The target was an OsmC family protein.

Target sequence: MPTTLRADLEQEGPSTSKATVRSHTVFVDRPAAKGGADRGPAGGEYQLVALGGCFSSHLLAAIRAREAPISRVRVAVTGTMDGSPERFTAFTLSVDAVCDDRAVLEKLVLMAERACQVTNTLRQSTPIDVTVHARSASVV

Starting minibinder: SEEERDRRILRELEEIRNPYERPMGILFKAIVRAHDAGAPKEYRQFLNDAYDEVLEEWAKVNKRVQEYERRLRAYSQ

Folding the sequences together gives this model.
Amino acid sequence: MPTTLRADLEQEGPSTSKATVRSHTVFVDRPAAKGGADRGPAGGEYQLVALGGCFSSHLLAAIRAREAPISRVRVAVTGTMDGSPERFTAFTLSVDAVCDDRAVLEKLVLMAERACQVTNTLRQSTPIDVTVHARSASVV
Amino acid sequence: SEEERDRRILRELEEIRNPYERPMGILFKAIVRAHDAGAPKEYRQFLNDAYDEVLEEWAKVNKRVQEYERRLRAYSQ
């Protein structure tokens, strides 16, 4: 059964849009260096947040459901922009967490990556590289 | 051509790999729901083992997919 999601954007100023998704609101804007009011991330930056957020939500759910000994999870997302017309040509997801068993973290990262609808969508046109760093709790 | 052959092999590998995606999606949801519902450990472990088996098969094929993706990128260097 397909599910439809919706976002509504309304102009708030010359460069500012207010986006409403369910009961949540955020601003979308241009940086000051590009002549914007800088009231929120740019649309392209929200693409990074969407990728990282969807992945993180699935990773955290997998950790919880498996009762895996993984903590202090950090996810960093980069996107490379190039070409004419300009587009994202590559994404990198860097996952860092405290885990004494790297193989367990790698498995749950794969689990999250396969479950993440944003990854599934973007990968059809743009490579996504995922790196994993497991830090030992007993060596710090 | 070698490039045309590699593209055909990549498509064939993707056709083998991609059907594993749906079972993994179903099992992922079941794993989370079983945990949230407080299902017994034995039943939760059965779901985890089933997921891991599917993931293992997917990963074997995906390794070959990634190999051919690298080969195809090299032709455009």

All structures and binding outcomes here were computed rather than measured.

The first mutant changed V to R at binder position 32, where valine in helix 1 grazed target A61 and A65. Relative to the parent sequence, it was predicted to bind worse. The arginine rested against target A61, while binder F28 lost contact with target H58, suggesting that a long side chain here disturbed nearby packing.

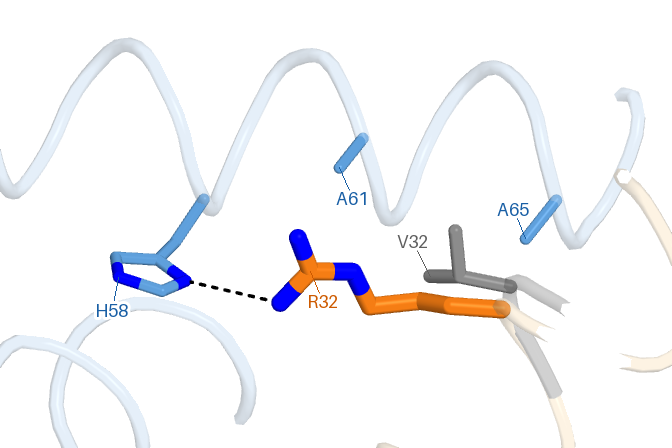
V to R at position 32, with the old side chain gray, the new one orange, and target H58, A61 and A65 blue. These views use one predicted model apiece and draw its polar contacts as dashes; a bond that most other predictions lack is treated as absent in the text.

Next came F to L at position 28 and R to Q at 44. Binder F28 had packed against target H58, A62, M111 and A115, and binder R44, in helix 2, had formed a salt bridge with target E67. The pair was expected to leave binding far weaker. Leucine kept only target A115, and binder K41 took over the salt bridge. Lost aromatic packing was a plausible cause, though neither mutation was tested alone.

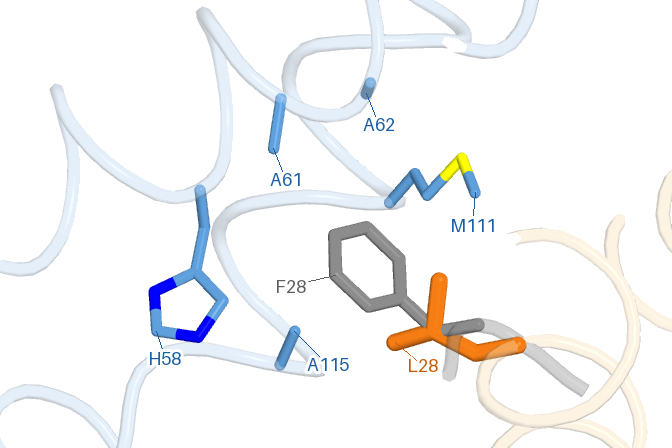
F to L at position 28, with target H58, A62, M111 and A115.

Another mutant combined F to N at position 28 with I to L at 31, where isoleucine lightly touched target A65, R66 and M111. Scoring placed it far below the parent sequence. No reliable bound arrangement emerged, perhaps because small, polar asparagine could not cover a largely hydrophobic patch.

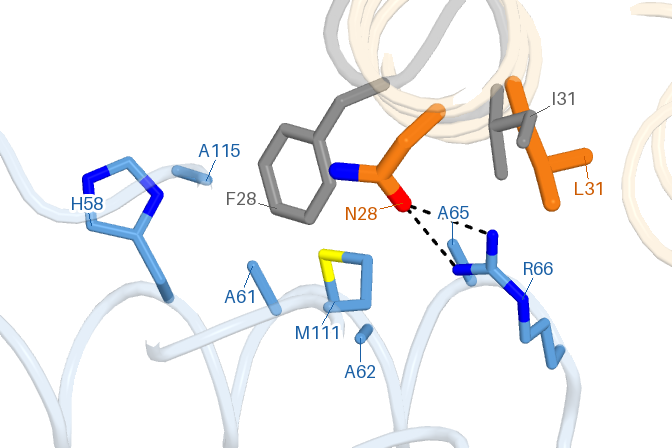
F to N at position 28 and I to L at 31, with target A62, A65 and M111.

The same sites then received F to W at position 28 and I to A at 31. Predicted binding was far worse than for the parent sequence, again without a dependable pose. Keeping an aromatic ring was not enough: tryptophan may have fitted poorly, or alanine may have removed needed support.

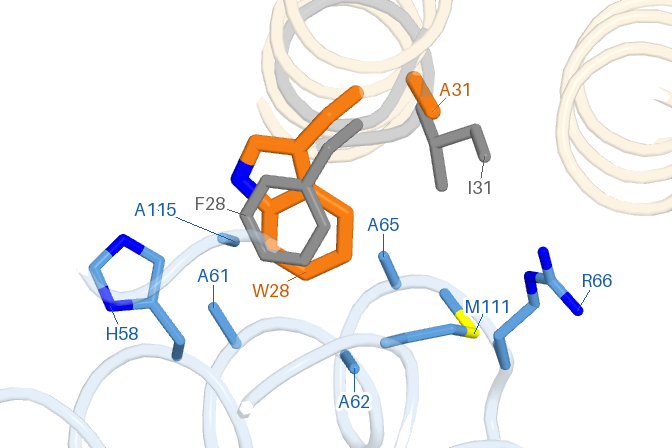
F to W at position 28 and I to A at 31, with target A62, A65 and M111.

R to K at position 44 replaced the binder's salt-bridge partner for target E67. In the prediction, the mutant bound about as tightly, and the parent sequence was kept. Lysine preserved the bridge, although binder H35 lost its hydrogen bond to the backbone of target R64. Either positive side chain seemed to serve.

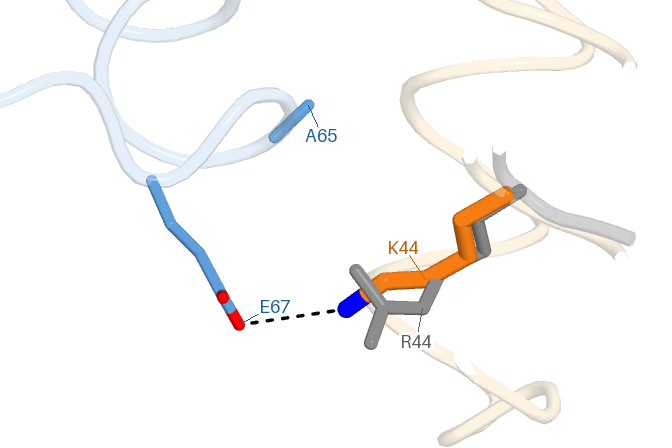
R to K at position 44, with target A65 and E67.

N to E at position 48, D to W at 52 and W to S at 58 came together. Binder N48 had hydrogen-bonded to target R66, the aspartate had paired with target R66 and K107, and the tryptophan had covered target L110 and R114. The computed ranking fell far below the parent sequence. The binder could not be placed confidently, possibly because helix 2 lost polar and hydrophobic anchors at once.

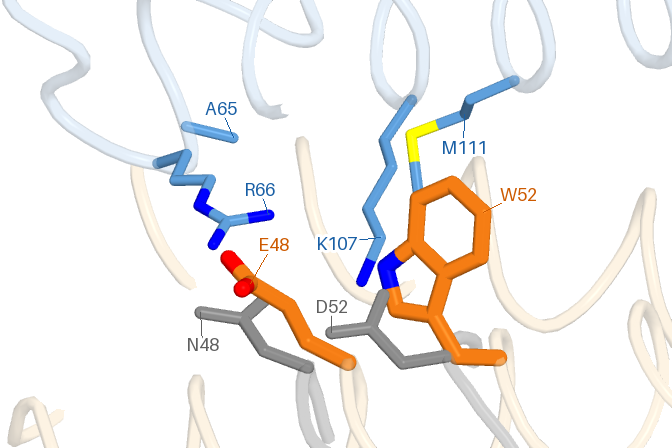
D to W at position 52 and N to E at 48, with target R66 and K107.

The next mutant carried E to Y at position 21, M to Q at 24 and Y to W at 51. Target R114 had formed a salt bridge with binder E21 and touched binder M24, while binder Y51 lay against target M111. Relative to the parent sequence, modelled binding was far worse. The new tyrosine packed against target R114, glutamine hydrogen-bonded to it, and tryptophan reached target K107 and M111. These neutral contacts may not have made up for the lost charge pair.

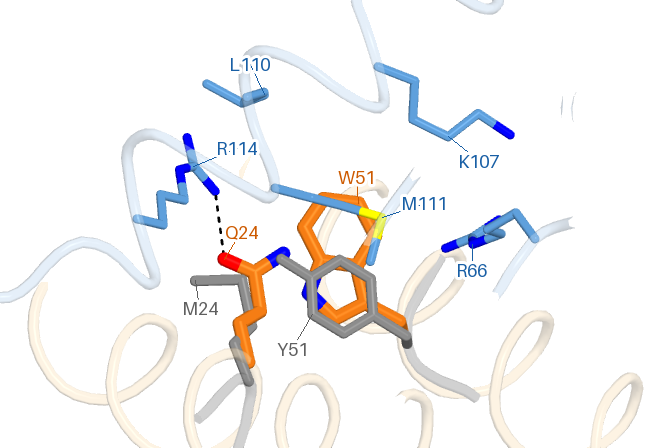
Y to W at position 51 and M to Q at 24, with target K107, M111 and R114.

G to D at position 25, H to K at 35 and A to L at 59 followed. Only the histidine had made steady contacts, touching target R64 and A65 and hydrogen-bonding to the former's backbone. The mutant was predicted to bind more tightly and became the parent sequence. Lysine lay against target A65 and bridged to target E67, leucine met target L110, and aspartate had no steady partner. Either new interaction could have helped.

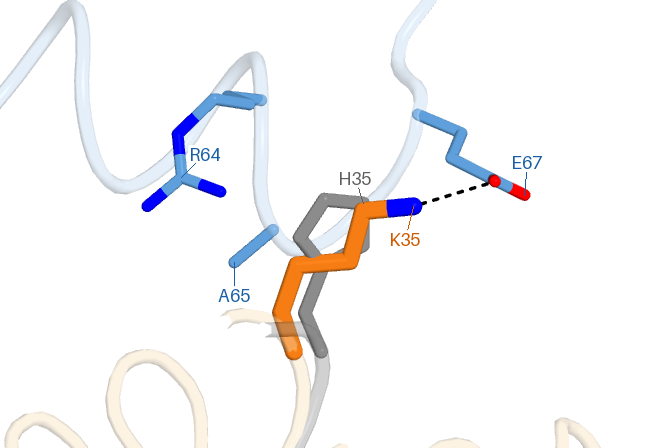
H to K at position 35, with target R64, A65 and E67.

P to R at position 23 and Q to E at 66 changed binder residues with no lasting target contact. Scoring put this mutant above the parent sequence, and both mutations were carried forward. Neither new residue engaged the target, so contacts did not explain the gain.

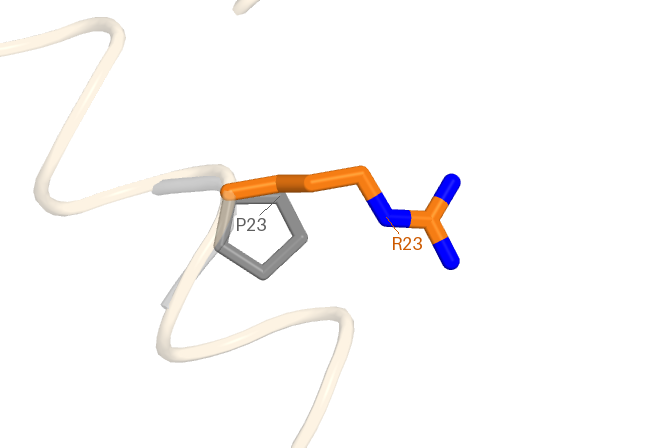
P to R at position 23, with no target residue near enough to draw.

Then came I to V at position 31, V to F at 32 and Y to Q at 51. The old isoleucine and valine had skimmed the surface around target A65, and the tyrosine had packed against target M111. Binding was predicted to be far worse than for the parent sequence. The new phenylalanine met target A65, and glutamine hydrogen-bonded to target R66 while still touching target M111. However, binder F28 lost target M111 and binder D36 lost a salt bridge with target R64, losses that may have outweighed the gains.

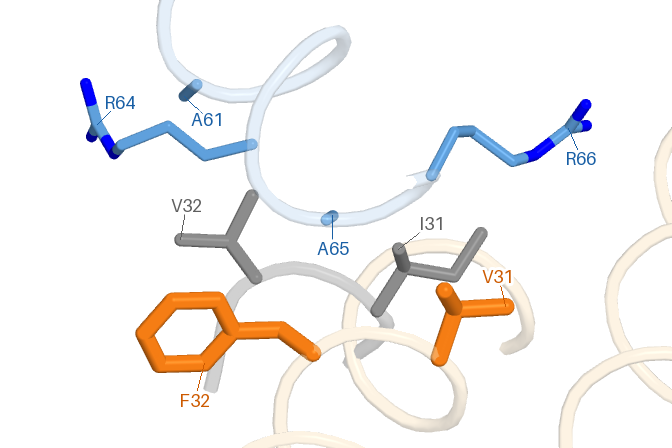
V to F at position 32 and I to V at 31, with target A61, R64, A65 and R66.

K to R at position 35 was combined with D to E at 36 and R to N at 44. Binder K35 had paired with target E67 and binder D36 with target R64, while binder R44 now only brushed the target. The mutations were expected to leave the binder holding less tightly. The new arginine kept the bridge to target E67, but glutamate and asparagine made no steady contact, making the lost pairing with target R64 one likely cost.

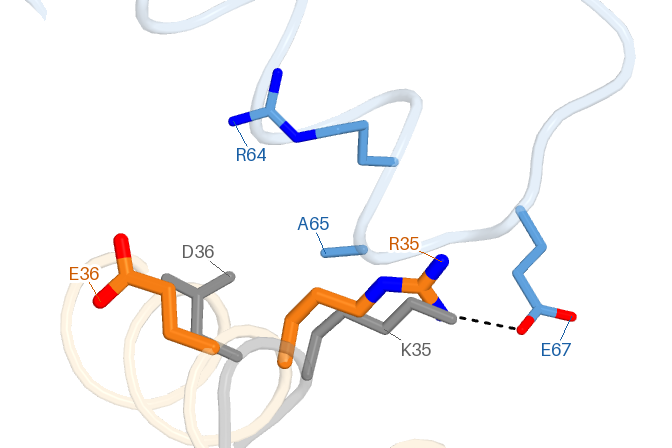
K to R at position 35 and D to E at 36, with target R64, A65 and E67.

L to Y at position 55 replaced a leucine resting on target K107 and L110. Scoring placed the mutant above the parent sequence, which it replaced. Tyrosine kept both partners. Elsewhere, binder D25 gained a salt bridge with target R114 and binder I31 settled against target A65, while some packing on target R114 and H58 was lost. The larger ring may have shifted the binder into a better fit.

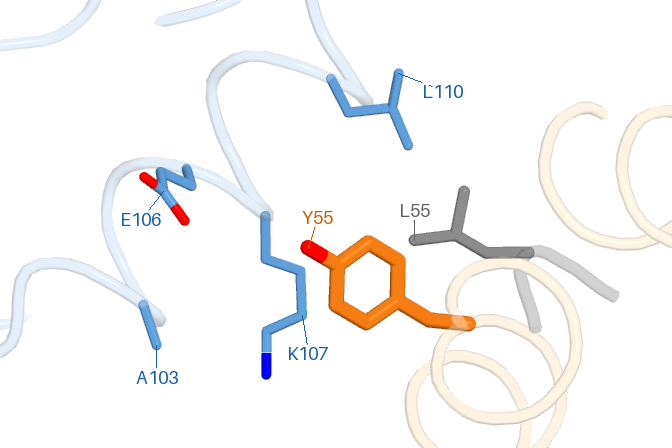
L to Y at position 55, with target A103, E106, K107 and L110.

M to F at position 24 came with K to E at 41. The methionine had grazed target L110 and R114, and the lysine had no steady contact. Relative to the parent sequence, computed binding was far worse. Phenylalanine packed against target R114, but binder D25 lost its bridge there. The ring may have displaced that pairing, or the added negative charge may have been unfavorable near target E67.

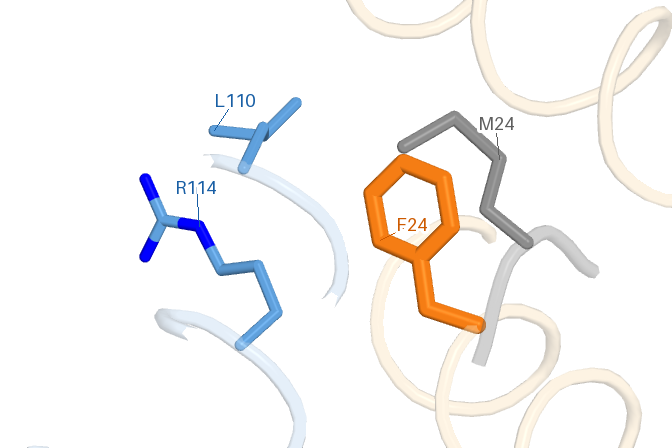
M to F at position 24, with target L110 and R114.

Another mutant made K to R at position 41, N to H at 48 and D to Q at 52. The lysine had lacked a partner, whereas binder N48 and D52 both held target R66, and the aspartate also held target K107. Modelling left it binding far less tightly. No trustworthy pose emerged, consistent with a need for the polar network around target R66.

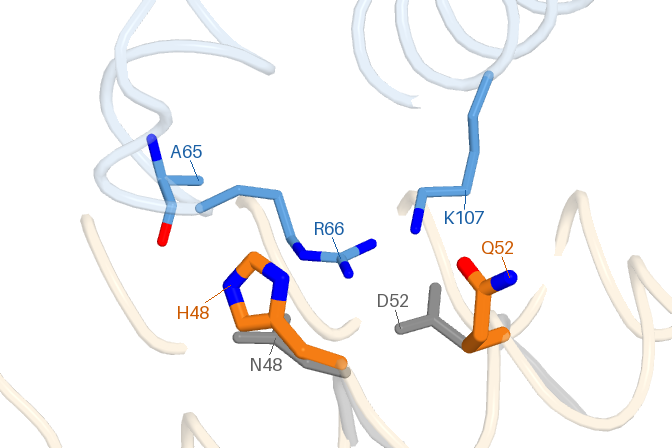
N to H at position 48 and D to Q at 52, laid onto the earlier pose, with target A65, R66 and K107.

K to P at position 35 replaced a lysine that lay along target R64 and A65 and paired with target E67. Scoring put it below the parent sequence. Proline retained only target A65, and binder F28 and I31 each lost some packing. Both the missing charge and proline's tendency to distort helices could have contributed.

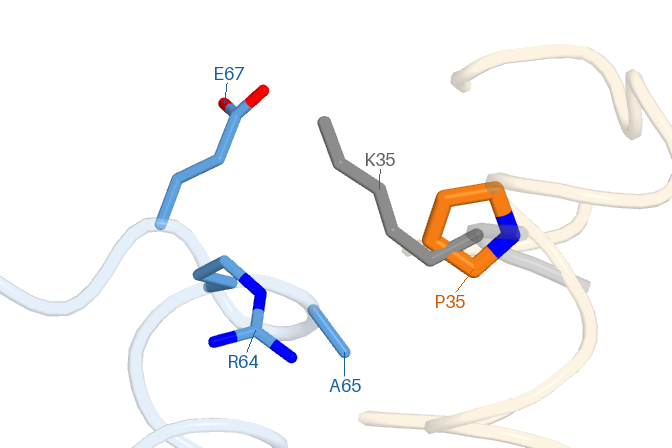
K to P at position 35, with target R64, A65 and E67.

F to I at position 28 was paired with N to E at 48. The ring had covered target A62, M111 and A115, and the asparagine had hydrogen-bonded to target R66. The mutant was predicted to bind worse than the parent sequence. Isoleucine traded target A62 for target R114, while glutamate touched target R66 without a hydrogen bond or salt bridge. Opposite charge apparently did not ensure suitable geometry.

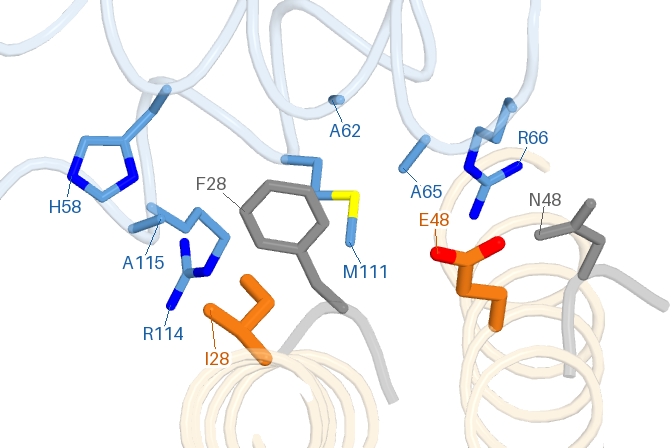
F to I at position 28 and N to E at 48, with target A62, R66, M111, R114 and A115.

N to I at position 48 changed that same partner of target R66 on its own. Binding was expected to be far weaker. Isoleucine still packed against the arginine but could not hydrogen-bond through its side chain, and binder I31 lost its contact there too. Packing alone seemed a poor substitute for the amide.

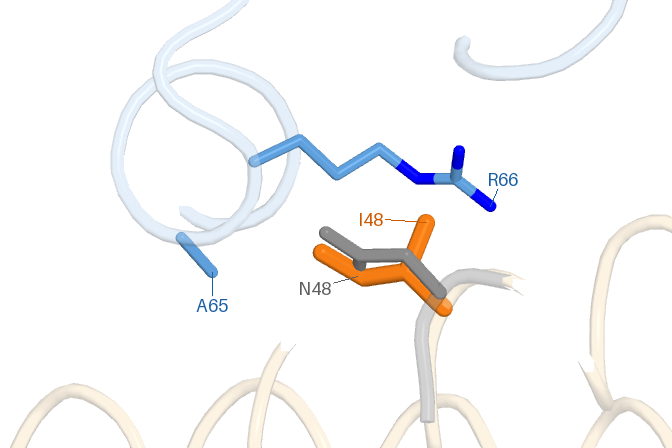
N to I at position 48, with target A65 and R66.

The best design carried P to R at position 23, G to D at 25, H to K at 35, L to Y at 55, A to L at 59 and Q to E at 66. It had a confidently modelled interface and was predicted to bind far better than the start.

Final sequence: SEEERDRRILRELEEIRNPYERRMDILFKAIVRAKDAGAPKEYRQFLNDAYDEVYEEWLKVNKRVEEYERRLRAYSQ

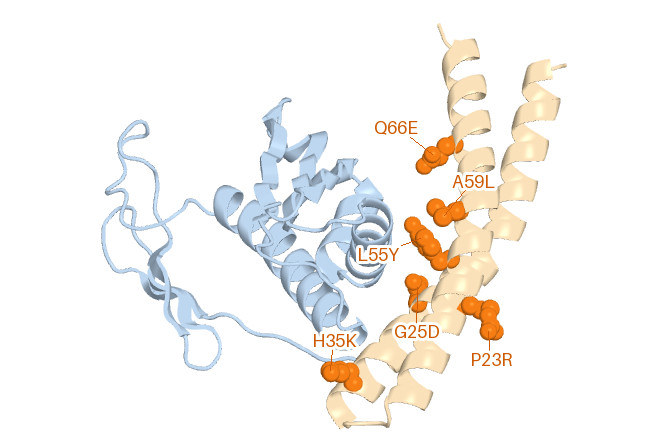
The final complex, with the target pale blue, the binder pale orange and the mutated side chains as orange spheres.

Overall, the predictions favored hydrophobic packing surrounded by complementary charges. Packing came from binder F28 on target A62, M111 and A115, binder I31 on target A65 and R66, and the binder's aromatic Y51, Y55 and W58 along target K107, L110 and M111. Acidic side chains suited the target's positive charges: binder E21 and D25 for target R114, binder D36 for target R64, and binder D52 for target R66 and K107. Target R66 also favored a hydrogen-bonding asparagine at binder position 48, and target E67 favored positive residues at binder positions 35 and 44.

In the binder, the predictions disfavored arginine at 32, proline at 35 and especially isoleucine at 48. Every mutant that replaced binder F28, Y51 or D52 also ranked lower, although each carried other mutations as well.